# A nanobody against a Paenibacillaceae hydrogenase maturation protease

A phenylalanine in a surface loop is the landmark of this site on the target, a hydrogenase maturation protease from Paenibacillaceae. Leucines and a methionine add to the hydrophobic surface, and several glutamates border it.

The target sequence, which may be one domain of the protein: MMRVLVLGIGNRLMRDDGIGLYVVEALQEQFTDEHIRFIVGETDIDYCLNVIEAADKVIIVDAIKSGHIAGEVSLLSLEIFKDQDLGISAHNLHLFHMIPIFYPDVIASVIGIEVHKVDFGLELSEELEKSFDFIVYTVSKHIYAITIL

The starting nanobody (VHH): DVQLVESGGGLVQAGGSLRVSCAASGRTSSLYAMGWFRQAPGKEREFVAAITLSDGKTYYADSVKGRFTISRDSAKNTVYLQMNSLKPEDTAVYYCAALGKESLPRRRTKGGFDYWGQGTQVTVSS

The predicted pose of the binder on its target:
Amino acid sequence: MMRVLVLGIGNRLMRDDGIGLYVVEALQEQFTDEHIRFIVGETDIDYCLNVIEAADKVIIVDAIKSGHIAGEVSLLSLEIFKDQDLGISAHNLHLFHMIPIFYPDVIASVIGIEVHKVDFGLELSEELEKSFDFIVYTVSKHIYAITIL
Amino acid sequence: DVQLVESGGGLVQAGGSLRVSCAASGRTSSLYAMGWFRQAPGKEREFVAAITLSDGKTYYADSVKGRFTISRDSAKNTVYLQMNSLKPEDTAVYYCAALGKESLPRRRTKGGFDYWGQGTQVTVSS
Repeated sequence: MMRVLVLGIGNRLMRDDGIGLYVVEALQEQFTDEHIRFIVGETDIDYCLNVIEAADKVIIVDAIKSGHIAGEVSLLSLEIFKDQDLGISAHNLHLFHMIPIFYPDVIASVIGIEVHKVDFGLELSEELEKSFDFIVYTVSKHIYAITIL
Repeated sequence: DVQLVESGGGLVQAGGSLRVSCAASGRTSSLYAMGWFRQAPGKEREFVAAITLSDGKTYYADSVKGRFTISRDSAKNTVYLQMNSLKPEDTAVYYCAALGKESLPRRRTKGGFDYWGQGTQVTVSS
């Protein structure tokens, strides 16, 4: 059976930069599939790499800045982040670069969530808070589609 | 519960340096982050600096970046704020604060740090 890891990364102290963590935490409460693990990795690259080792597929949920509307959910390949001229930034590009080097056989995807505010603060921006339930739903649909394939 | 005790405040001339410290006691293993806030008379309390306890990442307000350094001694459950190049506008009561892991709801809503010290006065004379 294919082992799927859904990995949330981000920073709880920097407002919307925590969105990937909060979405994965919400999904942990909704999913009961034994073949999908939901792990909150925060900003710990070494921990994140360690948990990826046991996976056949990894789905990274992270905040992105790409110029789209706040709360917009995008499914992205890791290869998109190799081209730094695309103007897309994510919380931890270093992790995205290391995964194919350490784990060339792992199938990796990024679910990016467009942010509004990334400054010190424990709360999401009003934009992301209003859309939170819809963001979780949309991310779950992407996870389900990836897992079926 | 967690208690926070600040020390090291005082009077210093502009351009000088001062180090304040915050010792945490009690259920300190349940803490996610520690930090410093300050409040000048007639102003709202403002963020100064914070450190996450799992990975040691640090965060600073723009007004202190490059002048202040937050650090911790995990063996003593103590965080420090080294304040260099002090200015009269840095005059304030400095509060140590801590955020518990149990206060991290699954959906972030407005909230502050859970534990607060009594504050220590820092006065920068011109």

Structures and outcomes alike are in silico predictions, reflecting a model's view of the interface rather than measurement. Numbering is sequential along each chain, not by an antibody scheme. Each design mutates the best binder so far, called the template.

At the start, the binder's framework residues F37 and F47 join F113 of CDR3 around that phenylalanine, target F120. CDR1 and CDR2 cover target L13, while CDR3 also reaches target R12, L122, E129, F132 and D133.

## CDR3 and CDR1 across the target loops

The first design carries P105→R in CDR3, where the proline grazes target Y22 and E25. In models of the complex, the variant binds more favorably than the starting nanobody, and it becomes the template. The arginine only brushes target R12 and E25. Elsewhere, binder A50 and Y59 gain packing on target F120, while binder T52 leaves target L13 and hydrogen bonds to target E42 and T43 disappear. Replacing the rigid proline may let the binder settle closer around F120.

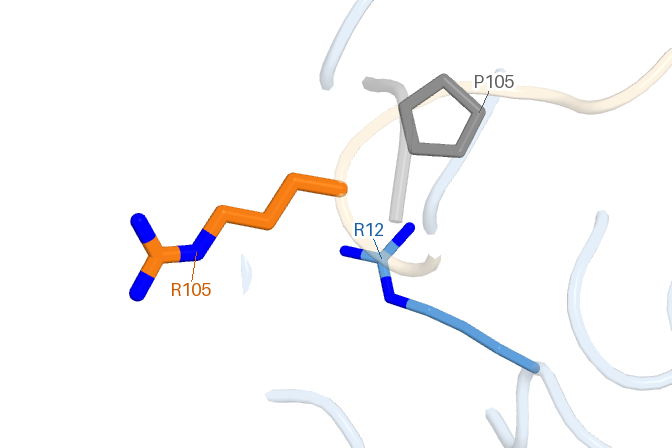
P105→R beside target R12, with the old side chain in gray, the new one in orange and the target in blue. Throughout, dashed lines are the polar contacts of just the one model drawn; the description keeps to bonds found in a majority of the models.

F113→L changes the CDR3 ring that rests against target F120 and L122. Predicted binding after this mutation is much weaker, and the template stands. The variant cannot be placed on the target reliably, so its contacts are unknown. Since leucine is also hydrophobic, the position probably needs the size or flat face of the ring.

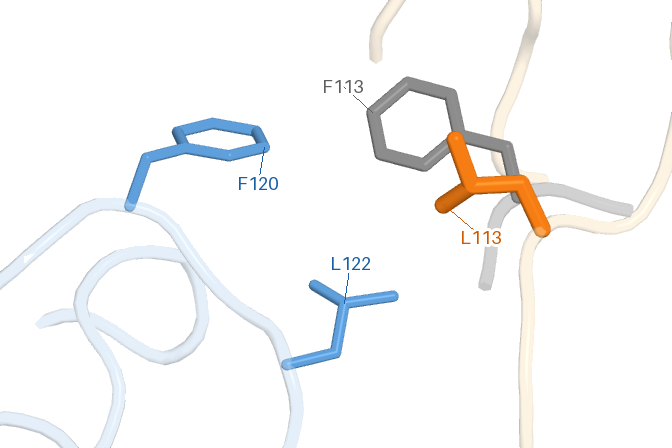
F113→L with target F120 and L122.

In CDR1, Y32→S replaces a tyrosine lying against target L13. With this mutation, the complex is expected to be about as stable as before, and the template keeps Y32. The serine makes no lasting contact, which suggests that the tyrosine's packing contributes little.

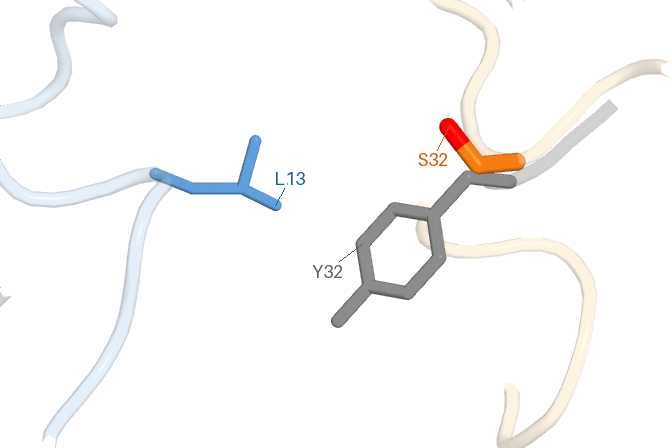
Y32→S with target L13.

R105→L/R108→M exchanges two CDR3 arginines for hydrophobic residues. R105 lightly touches target R12 and E25, and R108 lies against target L122. In the modelled complex, this design binds far less favorably than the template and is dropped. L105 just reaches target E25, and M108 grazes target E129 instead of covering L122. Losing positive charge beside these glutamates is a plausible cause, though the design does not separate the two mutations.

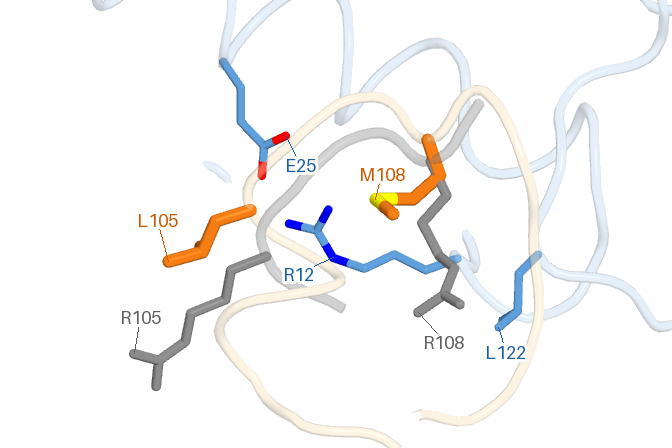
R105→L/R108→M with target R12, E25 and L122.

R105→D/F113→D puts acids in place of the arginine near target R12 and E25 and the ring on target F120 and L122. Computed binding is much weaker, so neither is kept. The binder adopts a different pose, in which neither aspartate holds a contact. A carboxylate is costly to bury against hydrophobic residues, which fits the earlier sensitivity of position 113, and repulsion between D105 and target E25 may add to the loss.

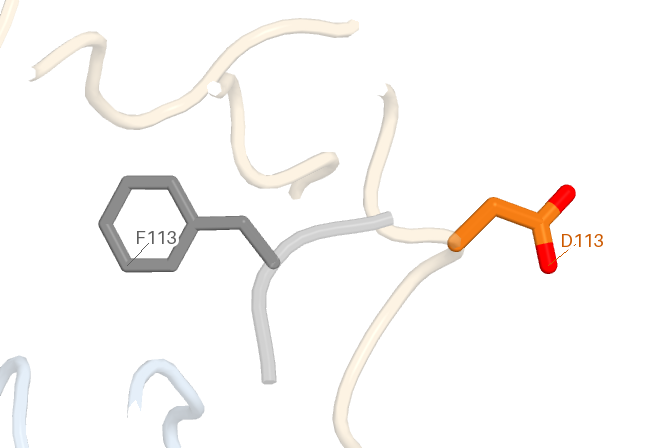
F113→D, with no target residue near enough to draw.

T109→K alters a CDR3 threonine that skims target E123 and E129. Assuming the binder acquires the lysine, the complex is predicted to be about equally stable, and the template is unchanged. K109 keeps only a slight contact with E123 and forms no salt bridge, probably because it remains mostly in solvent.

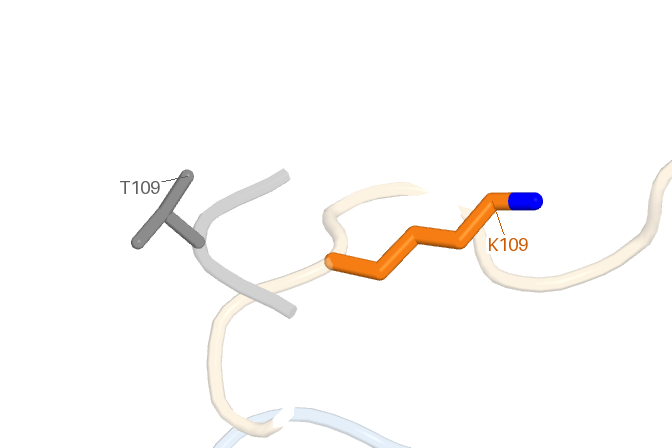
T109→K, with no target residue within drawing range.

## Around target L122, R12 and L13

L99→F enlarges a CDR3 leucine that sits against target L122. The variant is modelled to bind far less favorably than the template, so L99 stays. The ring reaches both target L13 and L122, but binder R108 leaves L122 for target F132 and a salt bridge with target E129. Binder G111 also loses its backbone hydrogen bond to target E123. The extra bulk may disturb how CDR3 sits, at a cost the new contacts do not repay.

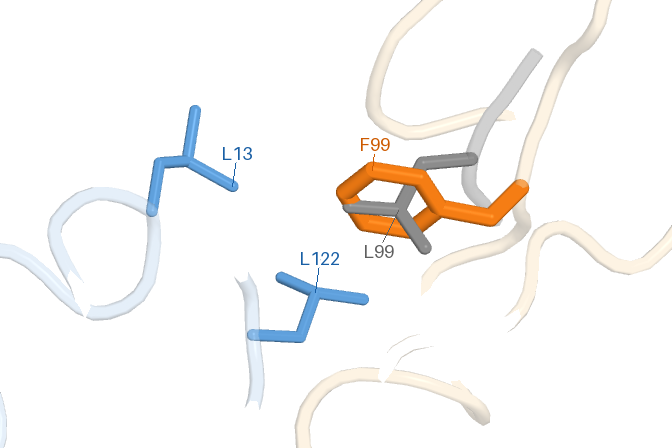
L99→F with target L13 and L122.

G111→N adds a side chain to the CDR3 glycine whose backbone bonds to target E123. Predicted binding is about the same, and the mutation is not carried forward. The asparagine makes only glancing contact with target L122 and E123, and both the hydrogen bond and the packing of binder R108 on L122 are lost. Those two losses alone are therefore unlikely to explain the result of L99→F.

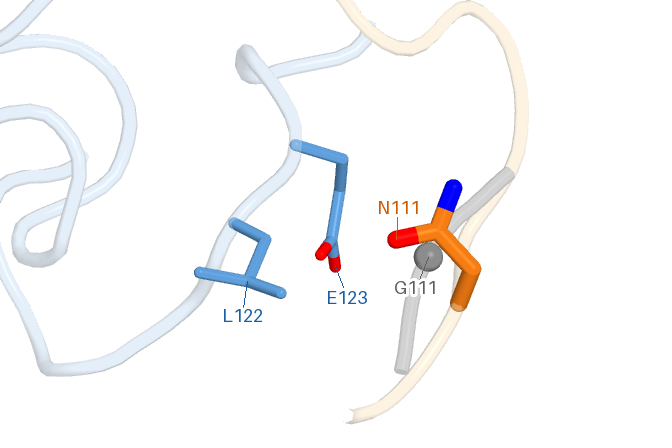
G111→N with target L122 and E123.

L104→D/F113→K places charges at two hydrophobic CDR3 positions. L104 lies along target R12 and hydrogen-bonds to it through the backbone, while F113 covers target F120 and L122. With both mutations, the complex is expected to be far less stable, and the design is set aside. No dependable pose emerges. Losing the F113 ring could be enough to account for this, so the effect of D104 remains unknown.

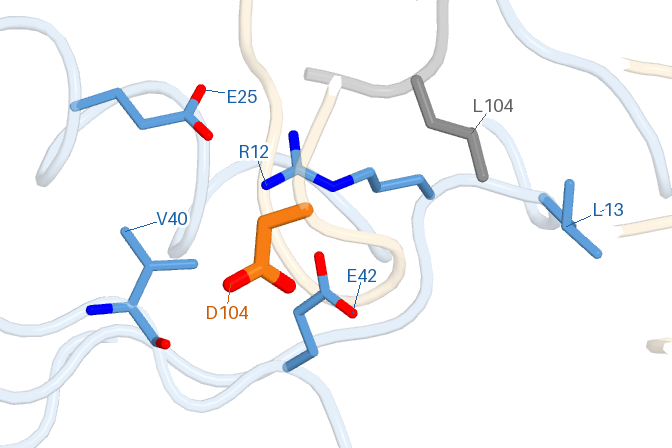
L104→D among target R12, L13, E25, V40 and E42.

Y32→A trims the CDR1 tyrosine on target L13 to a methyl group. In the computed complex, the variant binds about as favorably as the template, which is retained. A32 has no persistent contact, binder L104 picks up target L13, and binder R107 lets go of target L124. As with serine, the ring appears dispensable.

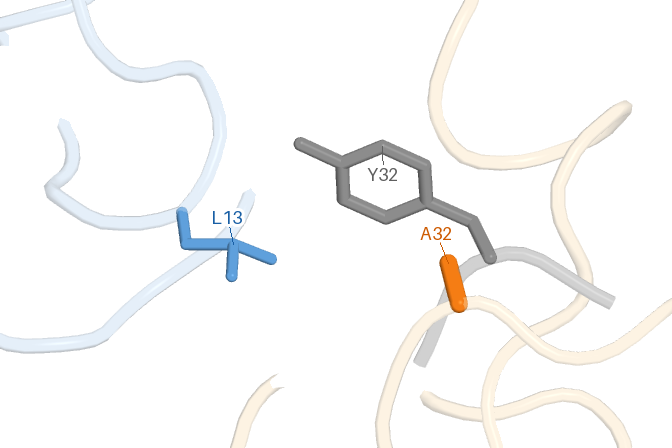
Y32→A with target L13.

## The acidic edge and the L13–F120 surface

K110→D reverses the charge of a CDR3 residue that makes a backbone hydrogen bond to target E123. Binding after the mutation is predicted to be stronger, and this design becomes the template. The aspartate only grazes E123. Binder Y32 regains its hydrogen bond to target E42, and binder R107 comes off target Y22. These contacts do not readily explain why an acid is favored beside a glutamate.

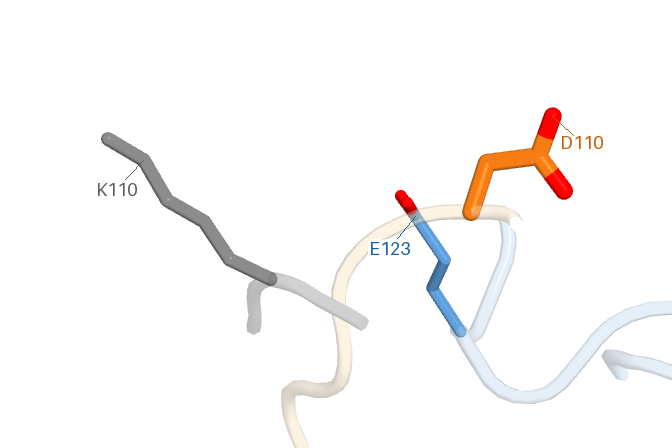
K110→D with target E123.

A33→L/G112→D enlarges two small residues: A33 in CDR1, which just reaches target L13, and G112 in CDR3, which just reaches target L122. Once the binder acquires both, the complex is expected to be more stable, and the pair joins R105 and D110 in the template. L33 packs against both target L13 and F120, whereas D112 still only skims L122. Binder R107 returns to target Y22, and binder Y32 loses its bond to target E42. Leucine plausibly fills a hydrophobic gap between the two target loops, but neither mutation is tested alone.

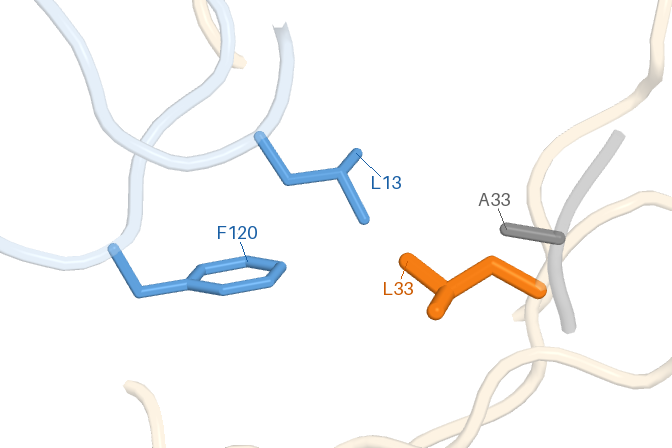
A33→L with target L13 and F120.

## The target helices and the interface rim

L99→V/R107→G shortens two CDR3 side chains. L99 rests on target L122, and R107 stretches across target Y22, L124 and F132 and forms a salt bridge with target E129. In models of the complex, the variant binds less favorably than the template and is not kept. The valine scarcely reaches L122, and the glycine holds no contact. Arginine seems suited here because it offers both a long packing surface and a charge, though either mutation could be responsible.

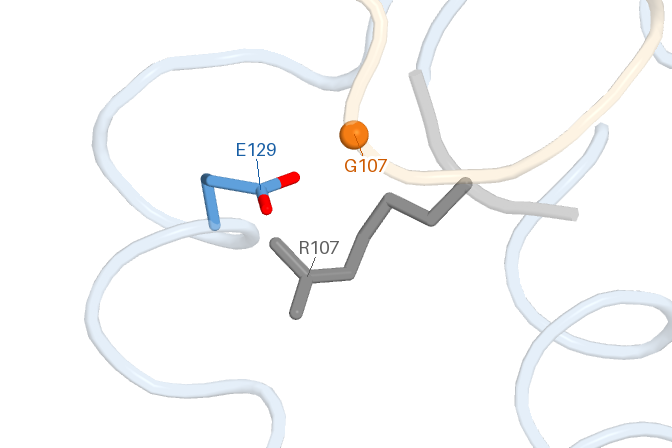
R107→G with target E129.

Y32→A is now tried on the updated template, where the tyrosine still leans on target L13. Computed binding is about the same, and Y32 remains. The alanine again has no stable contact, so the ring seems to matter little whether its neighbor at position 33 is alanine or leucine.

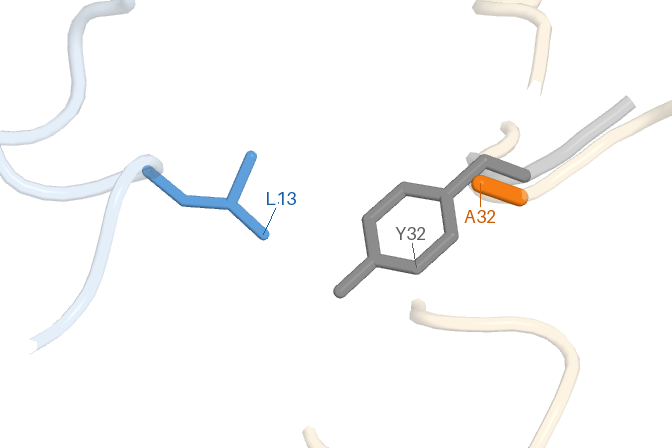
Y32→A beside target L13.

R108→L replaces the CDR3 arginine lying on target L122. With leucine there, the complex is predicted to be less stable, and the template keeps R108. Like the earlier methionine, L108 leaves L122 and only brushes target E129. Because G111→N loses the same packing without clear cost, the arginine's charge near the target's acidic edge may matter more than that contact.

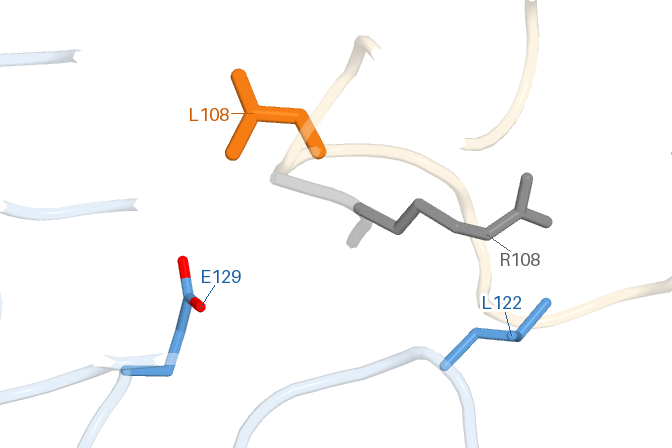
R108→L with target L122 and E129.

T109→V swaps a hydroxyl for a methyl on the CDR3 threonine that lightly touches target E123. The variant is modelled to bind about as favorably as the template and is not adopted. The valine makes no consistent contact. Together with the lysine result, this suggests a peripheral, tolerant position.

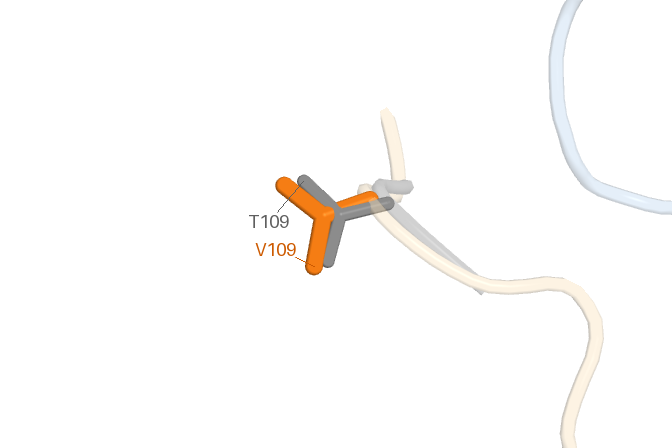
T109→V, with no target residue close enough to show.

## The whole interface

The best design overall carries A33→L/P105→R/K110→D/G112→D. It is predicted to bind far more favorably than the starting nanobody, and its interface is modelled with confidence.

Its sequence: DVQLVESGGGLVQAGGSLRVSCAASGRTSSLYLMGWFRQAPGKEREFVAAITLSDGKTYYADSVKGRFTISRDSAKNTVYLQMNSLKPEDTAVYYCAALGKESLRRRRTDGDFDYWGQGTQVTVSS

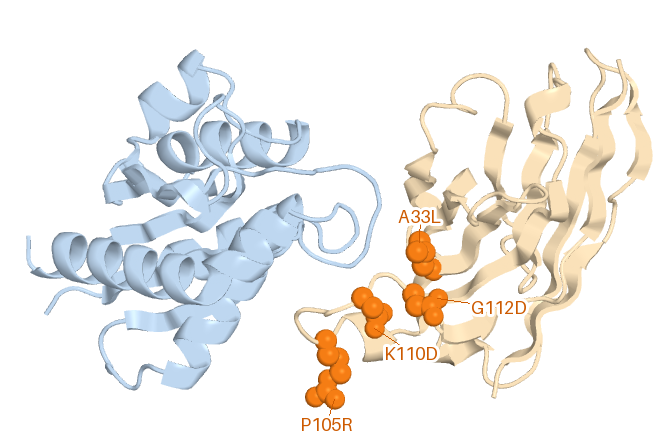
The final complex, with the target in pale blue, the binder in pale orange and the side chains of A33→L/P105→R/K110→D/G112→D as orange spheres.

The predictions favor a closely fitted hydrophobic cover over target L13, F120 and L122. Binder L33, F47, A50, Y59 and F113 surround F120, with Y59 also hydrogen-bonding to target N11, while binder L99 and F113 meet L122. The clearest preferences are for phenylalanine at 113 and for leucine rather than a ring at 99. Binder L104 extends the cover to target R12, although its contribution is not isolated.

Toward the target helices, the predictions favor arginine at binder positions 105 and 108, and probably at 107, where it combines packing with a salt bridge to target E129. Positive charge is not favored everywhere: aspartate does better than lysine at binder position 110, and D112 is favored as a pair with L33. Positions 32 and 109 tolerate the substitutions tried. The changes to avoid, on these predictions, are shrinking or charging position 113, adding bulk at 99, and replacing the CDR3 arginines that face the target's acidic edge.